Substitutions in a minibinder against a DnaB-like N-terminal domain protein

The target sequence came from a DNA helicase DnaB-like N-terminal domain-containing protein of an Acidobacteriota bacterium: MDEAERHLSTAEMERSLLAALCASALDPQTHAEILERLAVHTYANPDHKVIFGALLKMPRASAQHIRETLSARLTLLGFPDIDVEPIFELAPPSPERIRTLLHQLSR

The starting binder, the first baseline, had 87 residues: SEEELEEFLREVREVFERELREFLEEYGVDVDIDEAWEEFEELIRDAIEYLRNDKGFSDESAFSKIRRHLKAIIRVFAEELEERARR

The target site comprised a helical stretch (His65, Glu68, Thr69, Ala72, Arg73, Thr75, Leu76) and the following loop (Gly78 to Asp81). Binder helix 3 lay mainly against the former and helix 2 against the latter. All structures were predicted, and every outcome was computed from their interfaces rather than measured.

1. Leucine 43 to alanine was computed to be strongly unfavorable. Both side chains, in helix 2, only grazed target Leu76, while binder Glu79 lost its salt bridge to target Arg73. Direct contacts explained little, although the larger leucine may have supported the binder's own packing.

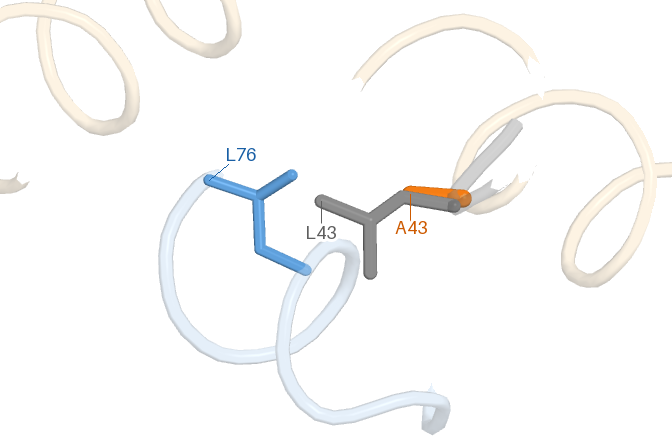
Leucine 43 to alanine near target Leu76, with the old side chain gray, the new one orange and the target blue. These views use one predicted model apiece and draw its polar contacts as dashes; the text follows the consensus of the predictions, so the two can differ.

2. Alanine 72 to lysine with arginine 75 to glutamate was computed to be unfavorable. In helix 3, position 72 still only brushed target Glu68 and Ala72, and position 75 still had no stable partner. Binder Glu79 lost its bridge to target Arg73, perhaps because nearby charges had changed.

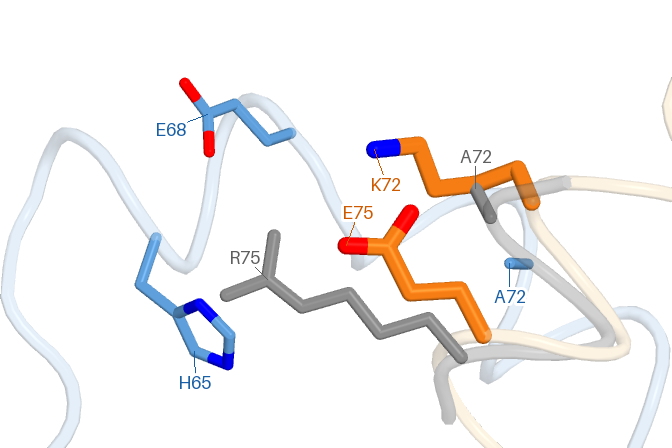
Alanine 72 to lysine and arginine 75 to glutamate, with target His65, Glu68 and Ala72.

3. Leucine 51 to glutamine plus glutamate 79 to arginine gave a strongly unfavorable prediction. Binder Leu51 had rested on target Pro80 and Asp81, and binder Glu79 had paired with target Arg73. The variant could not be placed reliably. Lost hydrophobic packing or repulsion between arginines may have contributed.

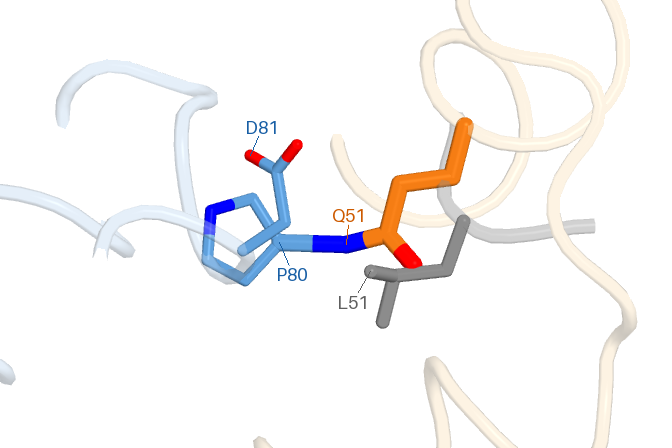
Leucine 51 to glutamine, with target Pro80 and Asp81.

4. Together, lysine 55 to tyrosine and glutamate 79 to tyrosine were computed to be highly unfavorable. The original residues had formed salt bridges with target Asp81 and Arg73, respectively, which neutral tyrosines could not reproduce. No dependable binding mode emerged, and the two effects were not separable.

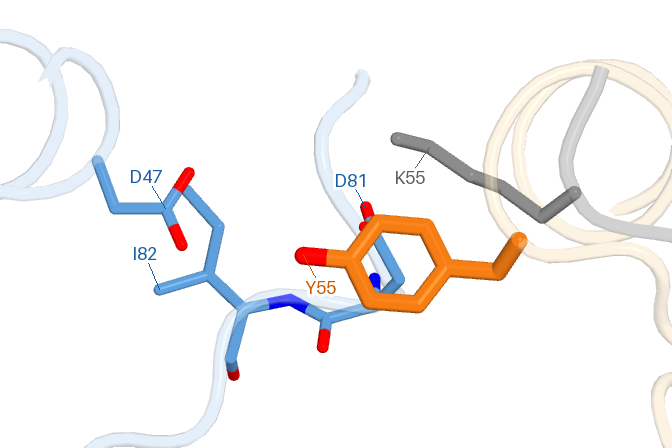
Lysine 55 to tyrosine, overlaid on the earlier pose, with target Asp47, Asp81 and Ile82.

5. The computed effect of leucine 51 to threonine with valine 76 to alanine was strongly unfavorable. Binder Leu51 had covered target Pro80 and Asp81, and binder Val76 had sat among target Thr69, Ala72, Arg73 and Leu76. Both halves of the interface gave up nonpolar bulk, and the variant's position was uncertain.

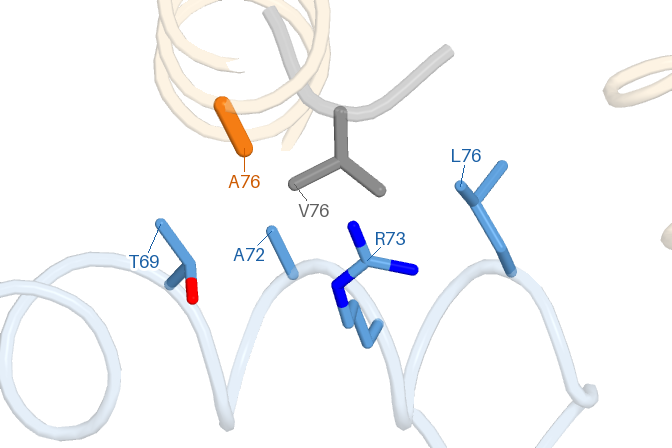
Valine 76 to alanine, with target Thr69, Ala72, Arg73 and Leu76.

6. Alanine 72 to threonine was computed to be about neutral. Threonine packed against target Ala72, which the smaller alanine had scarcely reached, but this contact brought no evident advantage. The starting design remained the baseline.

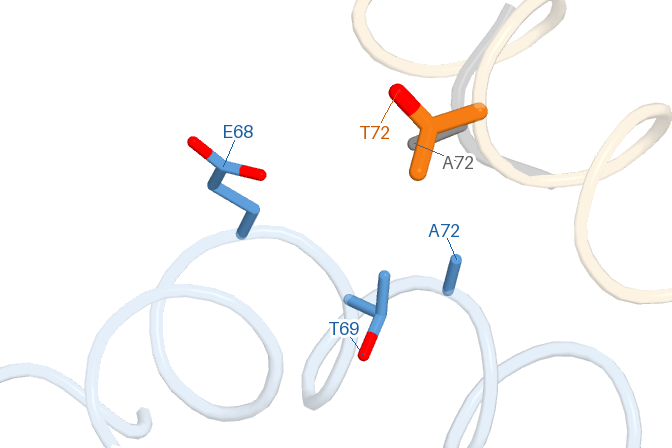
Alanine 72 to threonine, with target Glu68, Thr69 and Ala72.

7. Phenylalanine 57 to tryptophan with alanine 72 to threonine was computed to be favorable, and both entered the baseline. Binder Thr72 again met target Ala72, and binder Phe77 gained packing against target Leu76. Neither residue at loop position 57 contacted the target steadily. Since threonine alone had been neutral, tryptophan probably helped indirectly, by itself or in concert with it.

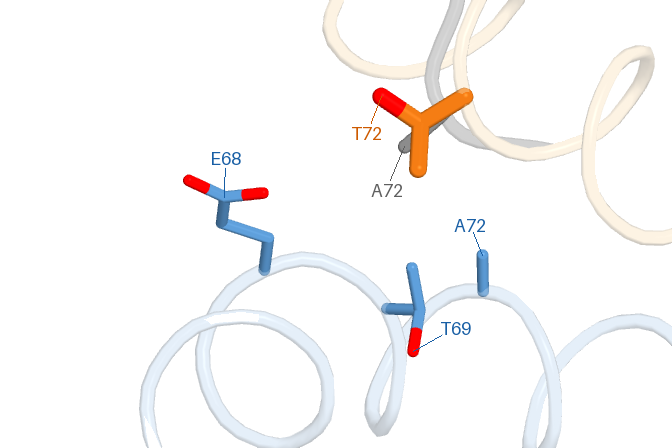
Alanine 72 to threonine beside target Glu68, Thr69 and Ala72.

8. Combining alanine 47 to isoleucine with tyrosine 50 to leucine was strongly unfavorable in the calculation. Both original helix 2 residues had lain against target Pro80, and the tyrosine had also packed against and hydrogen-bonded to target Asp81. No reliable complex was predicted. Isoleucine may have crowded the proline, while leucine lacked both ring and hydroxyl.

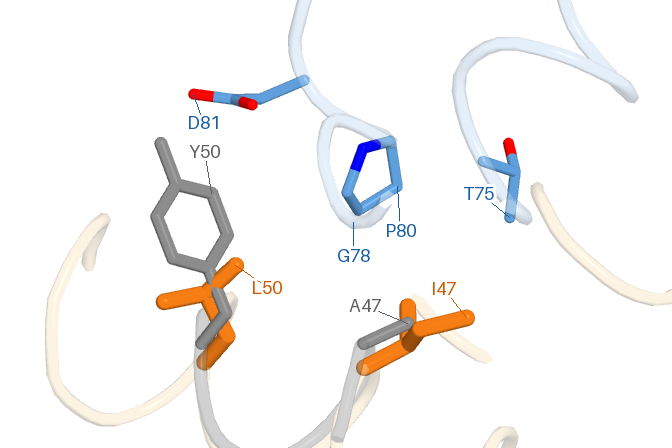
Tyrosine 50 to leucine and alanine 47 to isoleucine, with target Thr75, Gly78, Pro80 and Asp81.

9. Leucine 43 to phenylalanine with valine 76 to alanine was computed to be highly unfavorable. Binder Leu43 had grazed target Leu76, and binder Val76 had packed against the target helix, whereas the variant had no well-defined placement. The ring may have fitted poorly, but it was not tested alone.

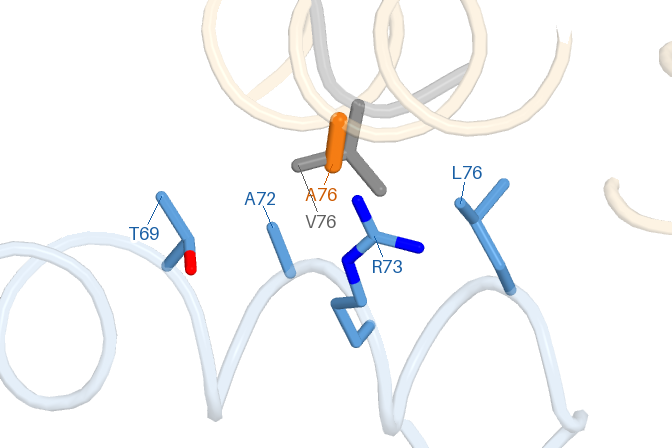
Valine 76 to alanine facing target Thr69, Ala72, Arg73 and Leu76.

10. For leucine 51 to glutamate with phenylalanine 77 to methionine, the prediction was strongly unfavorable. The first put a negative charge where leucine had touched target Pro80 and the acidic Asp81, and the second removed a ring from target Leu76. Repulsion and looser packing were plausible, although the new pose was too uncertain to interpret.

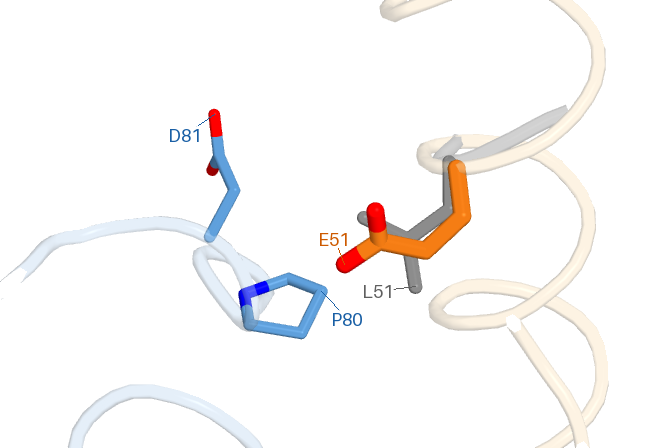
Leucine 51 to glutamate, overlaid on the earlier pose, with target Pro80 and Asp81.

11. Histidine 69 to proline was computed to be favorable and was carried forward. Neither residue at this helix 3 position held a steady target contact, but binder Leu43 replaced binder Phe77 in packing against target Leu76. Proline restricts the backbone and may have adjusted how the helix sat; the contacts did not establish a cause.

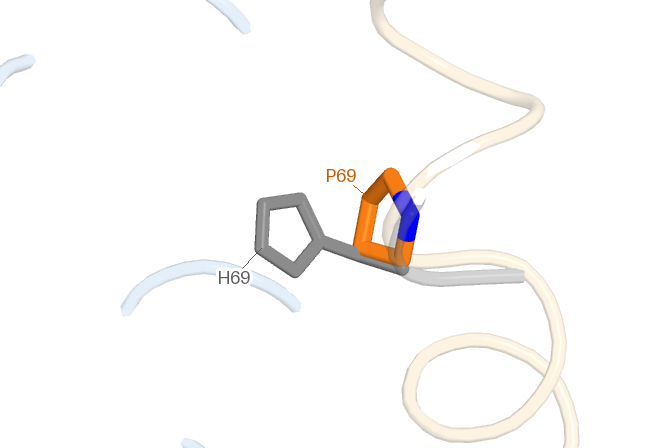
Histidine 69 to proline, with no target residue near enough to draw.

12. Valine 76 to alanine left the computed outcome essentially unchanged and was not kept. Alanine retained contact with target Arg73 but lost target Thr69 and Leu76. Binder Phe77 took over from Leu43 against target Leu76, and binder Glu79 and Glu83 gained salt bridges to target Arg73, possibly compensating. This pointed to the accompanying substitutions in steps 5 and 9, although those baselines differed.

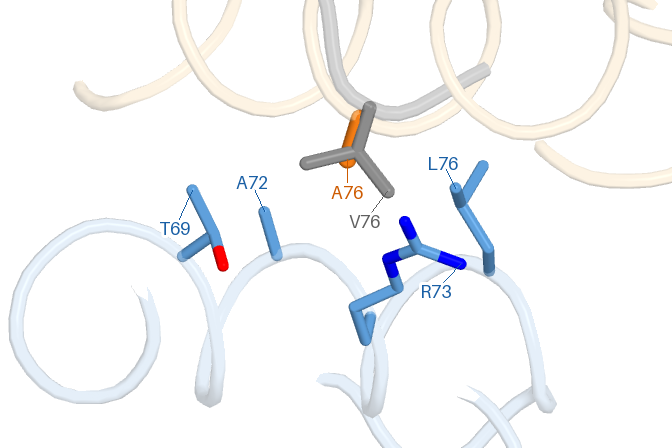
Valine 76 to alanine near target Thr69, Ala72, Arg73 and Leu76.

13. Arginine 75 to phenylalanine with glutamate 80 to isoleucine was computed to be favorable, giving a new baseline. Binder position 75, previously unengaged, now lightly touched target His65. Position 80 exchanged its salt bridge with target Arg73 for packing against it, and binder Phe77 regained target Leu76. Arginine's aliphatic stem can suit a hydrophobic neighbor, but neither substitution could be credited separately.

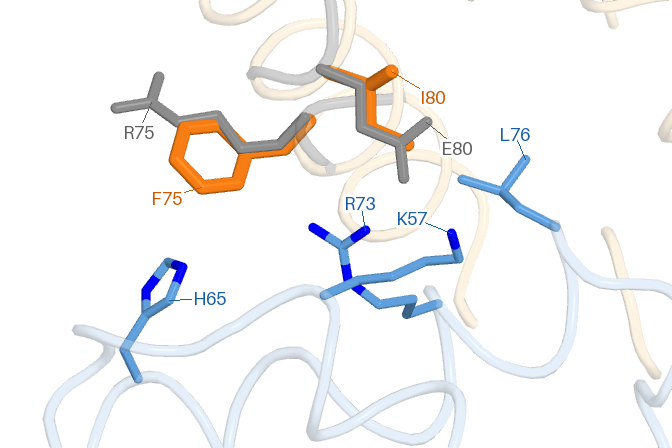
Glutamate 80 to isoleucine and arginine 75 to phenylalanine, with target Lys57, His65, Arg73 and Leu76.

14. Phenylalanine 40 to alanine plus valine 76 to isoleucine was computed to be strongly unfavorable. Target Leu76 lost packing from binder positions 40, 43 and 77. Binder position 76 lost target Thr69, and binder Ile73 lost target Thr75. New contacts, including a bridge from binder Glu79 to target Arg73, apparently could not offset the thinner hydrophobic cluster.

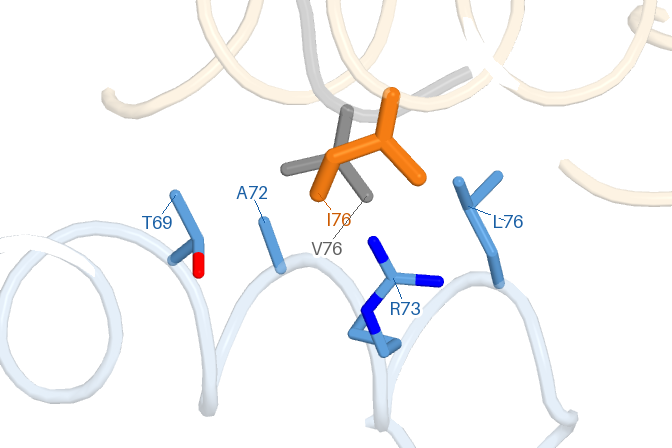
Valine 76 to isoleucine, with target Thr69, Ala72, Arg73 and Leu76.

15. Tyrosine 50 to phenylalanine with leucine 51 to isoleucine was predicted to be highly unfavorable. Phenylalanine kept the contacts with target Pro80 and Asp81, but isoleucine reached only the proline. Binder Phe77 left target Leu76, while binder Lys55, Thr72 and Phe75 gained packing. The missing hydroxyl or altered branching may have mattered, though the contacts hardly explained so large an effect.

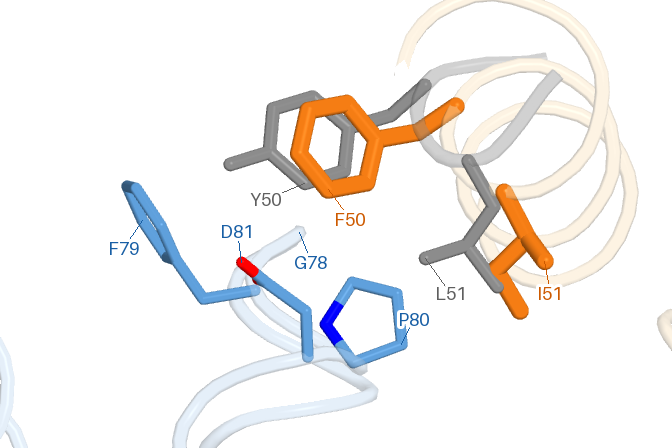
Tyrosine 50 to phenylalanine and leucine 51 to isoleucine, with target Gly78, Phe79, Pro80 and Asp81.

16. Isoleucine 73 to phenylalanine was computed to be unfavorable. Both residues packed against target Ala72, Thr75 and Leu76. Despite some gains elsewhere, binder Phe40 and Phe77 lost target Leu76 and binder Thr72 lost target Ala72, suggesting that the bulkier ring displaced its neighbors.

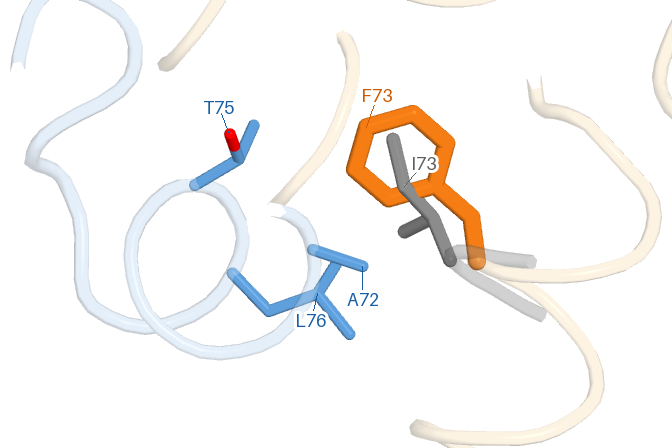
Isoleucine 73 to phenylalanine, with target Ala72, Thr75 and Leu76.

The best design, from step 13, carried Trp57, Pro69, Thr72, Phe75 and Ile80. Its interface was confidently predicted and was computed to be far more favorable than the starting one. Its sequence was: SEEELEEFLREVREVFERELREFLEEYGVDVDIDEAWEEFEELIRDAIEYLRNDKGWSDESAFSKIRRPLKTIIFVFAEILEERARR

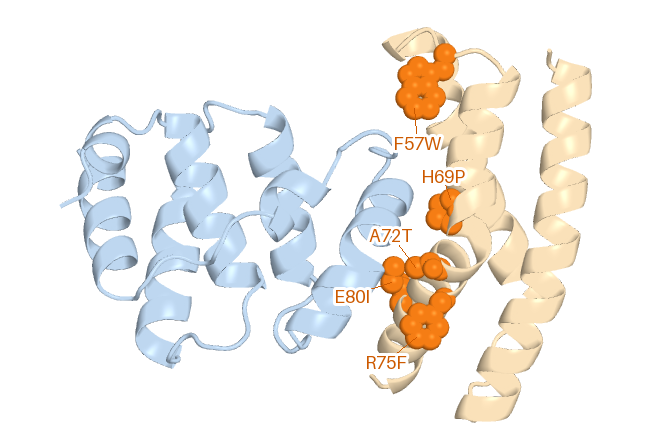
The final complex, with the target pale blue, the binder pale orange and the substituted side chains as orange spheres.

Along the target helix, the predictions favored a hydrophobic cluster around target Leu76, built from binder Phe40, Leu43, Ile73, Val76 and Phe77. Beside it, binder Thr72 and Ile80 packed against target Ala72 and Arg73, respectively, and binder Glu79 hydrogen-bonded to target His65. At target Pro80 and Asp81, they favored keeping the binder's small Ala47, aromatic Tyr50, nonpolar Leu51 and cationic Lys55. Binder Trp57 and Pro69 appeared to help indirectly, and position 76 tolerated alanine in one background. The predictions argued against alanine at binder position 43 and phenylalanine at 73 and, on evidence from paired substitutions only, against shrinking Phe40 or altering the binder residues facing the target loop, especially Leu51.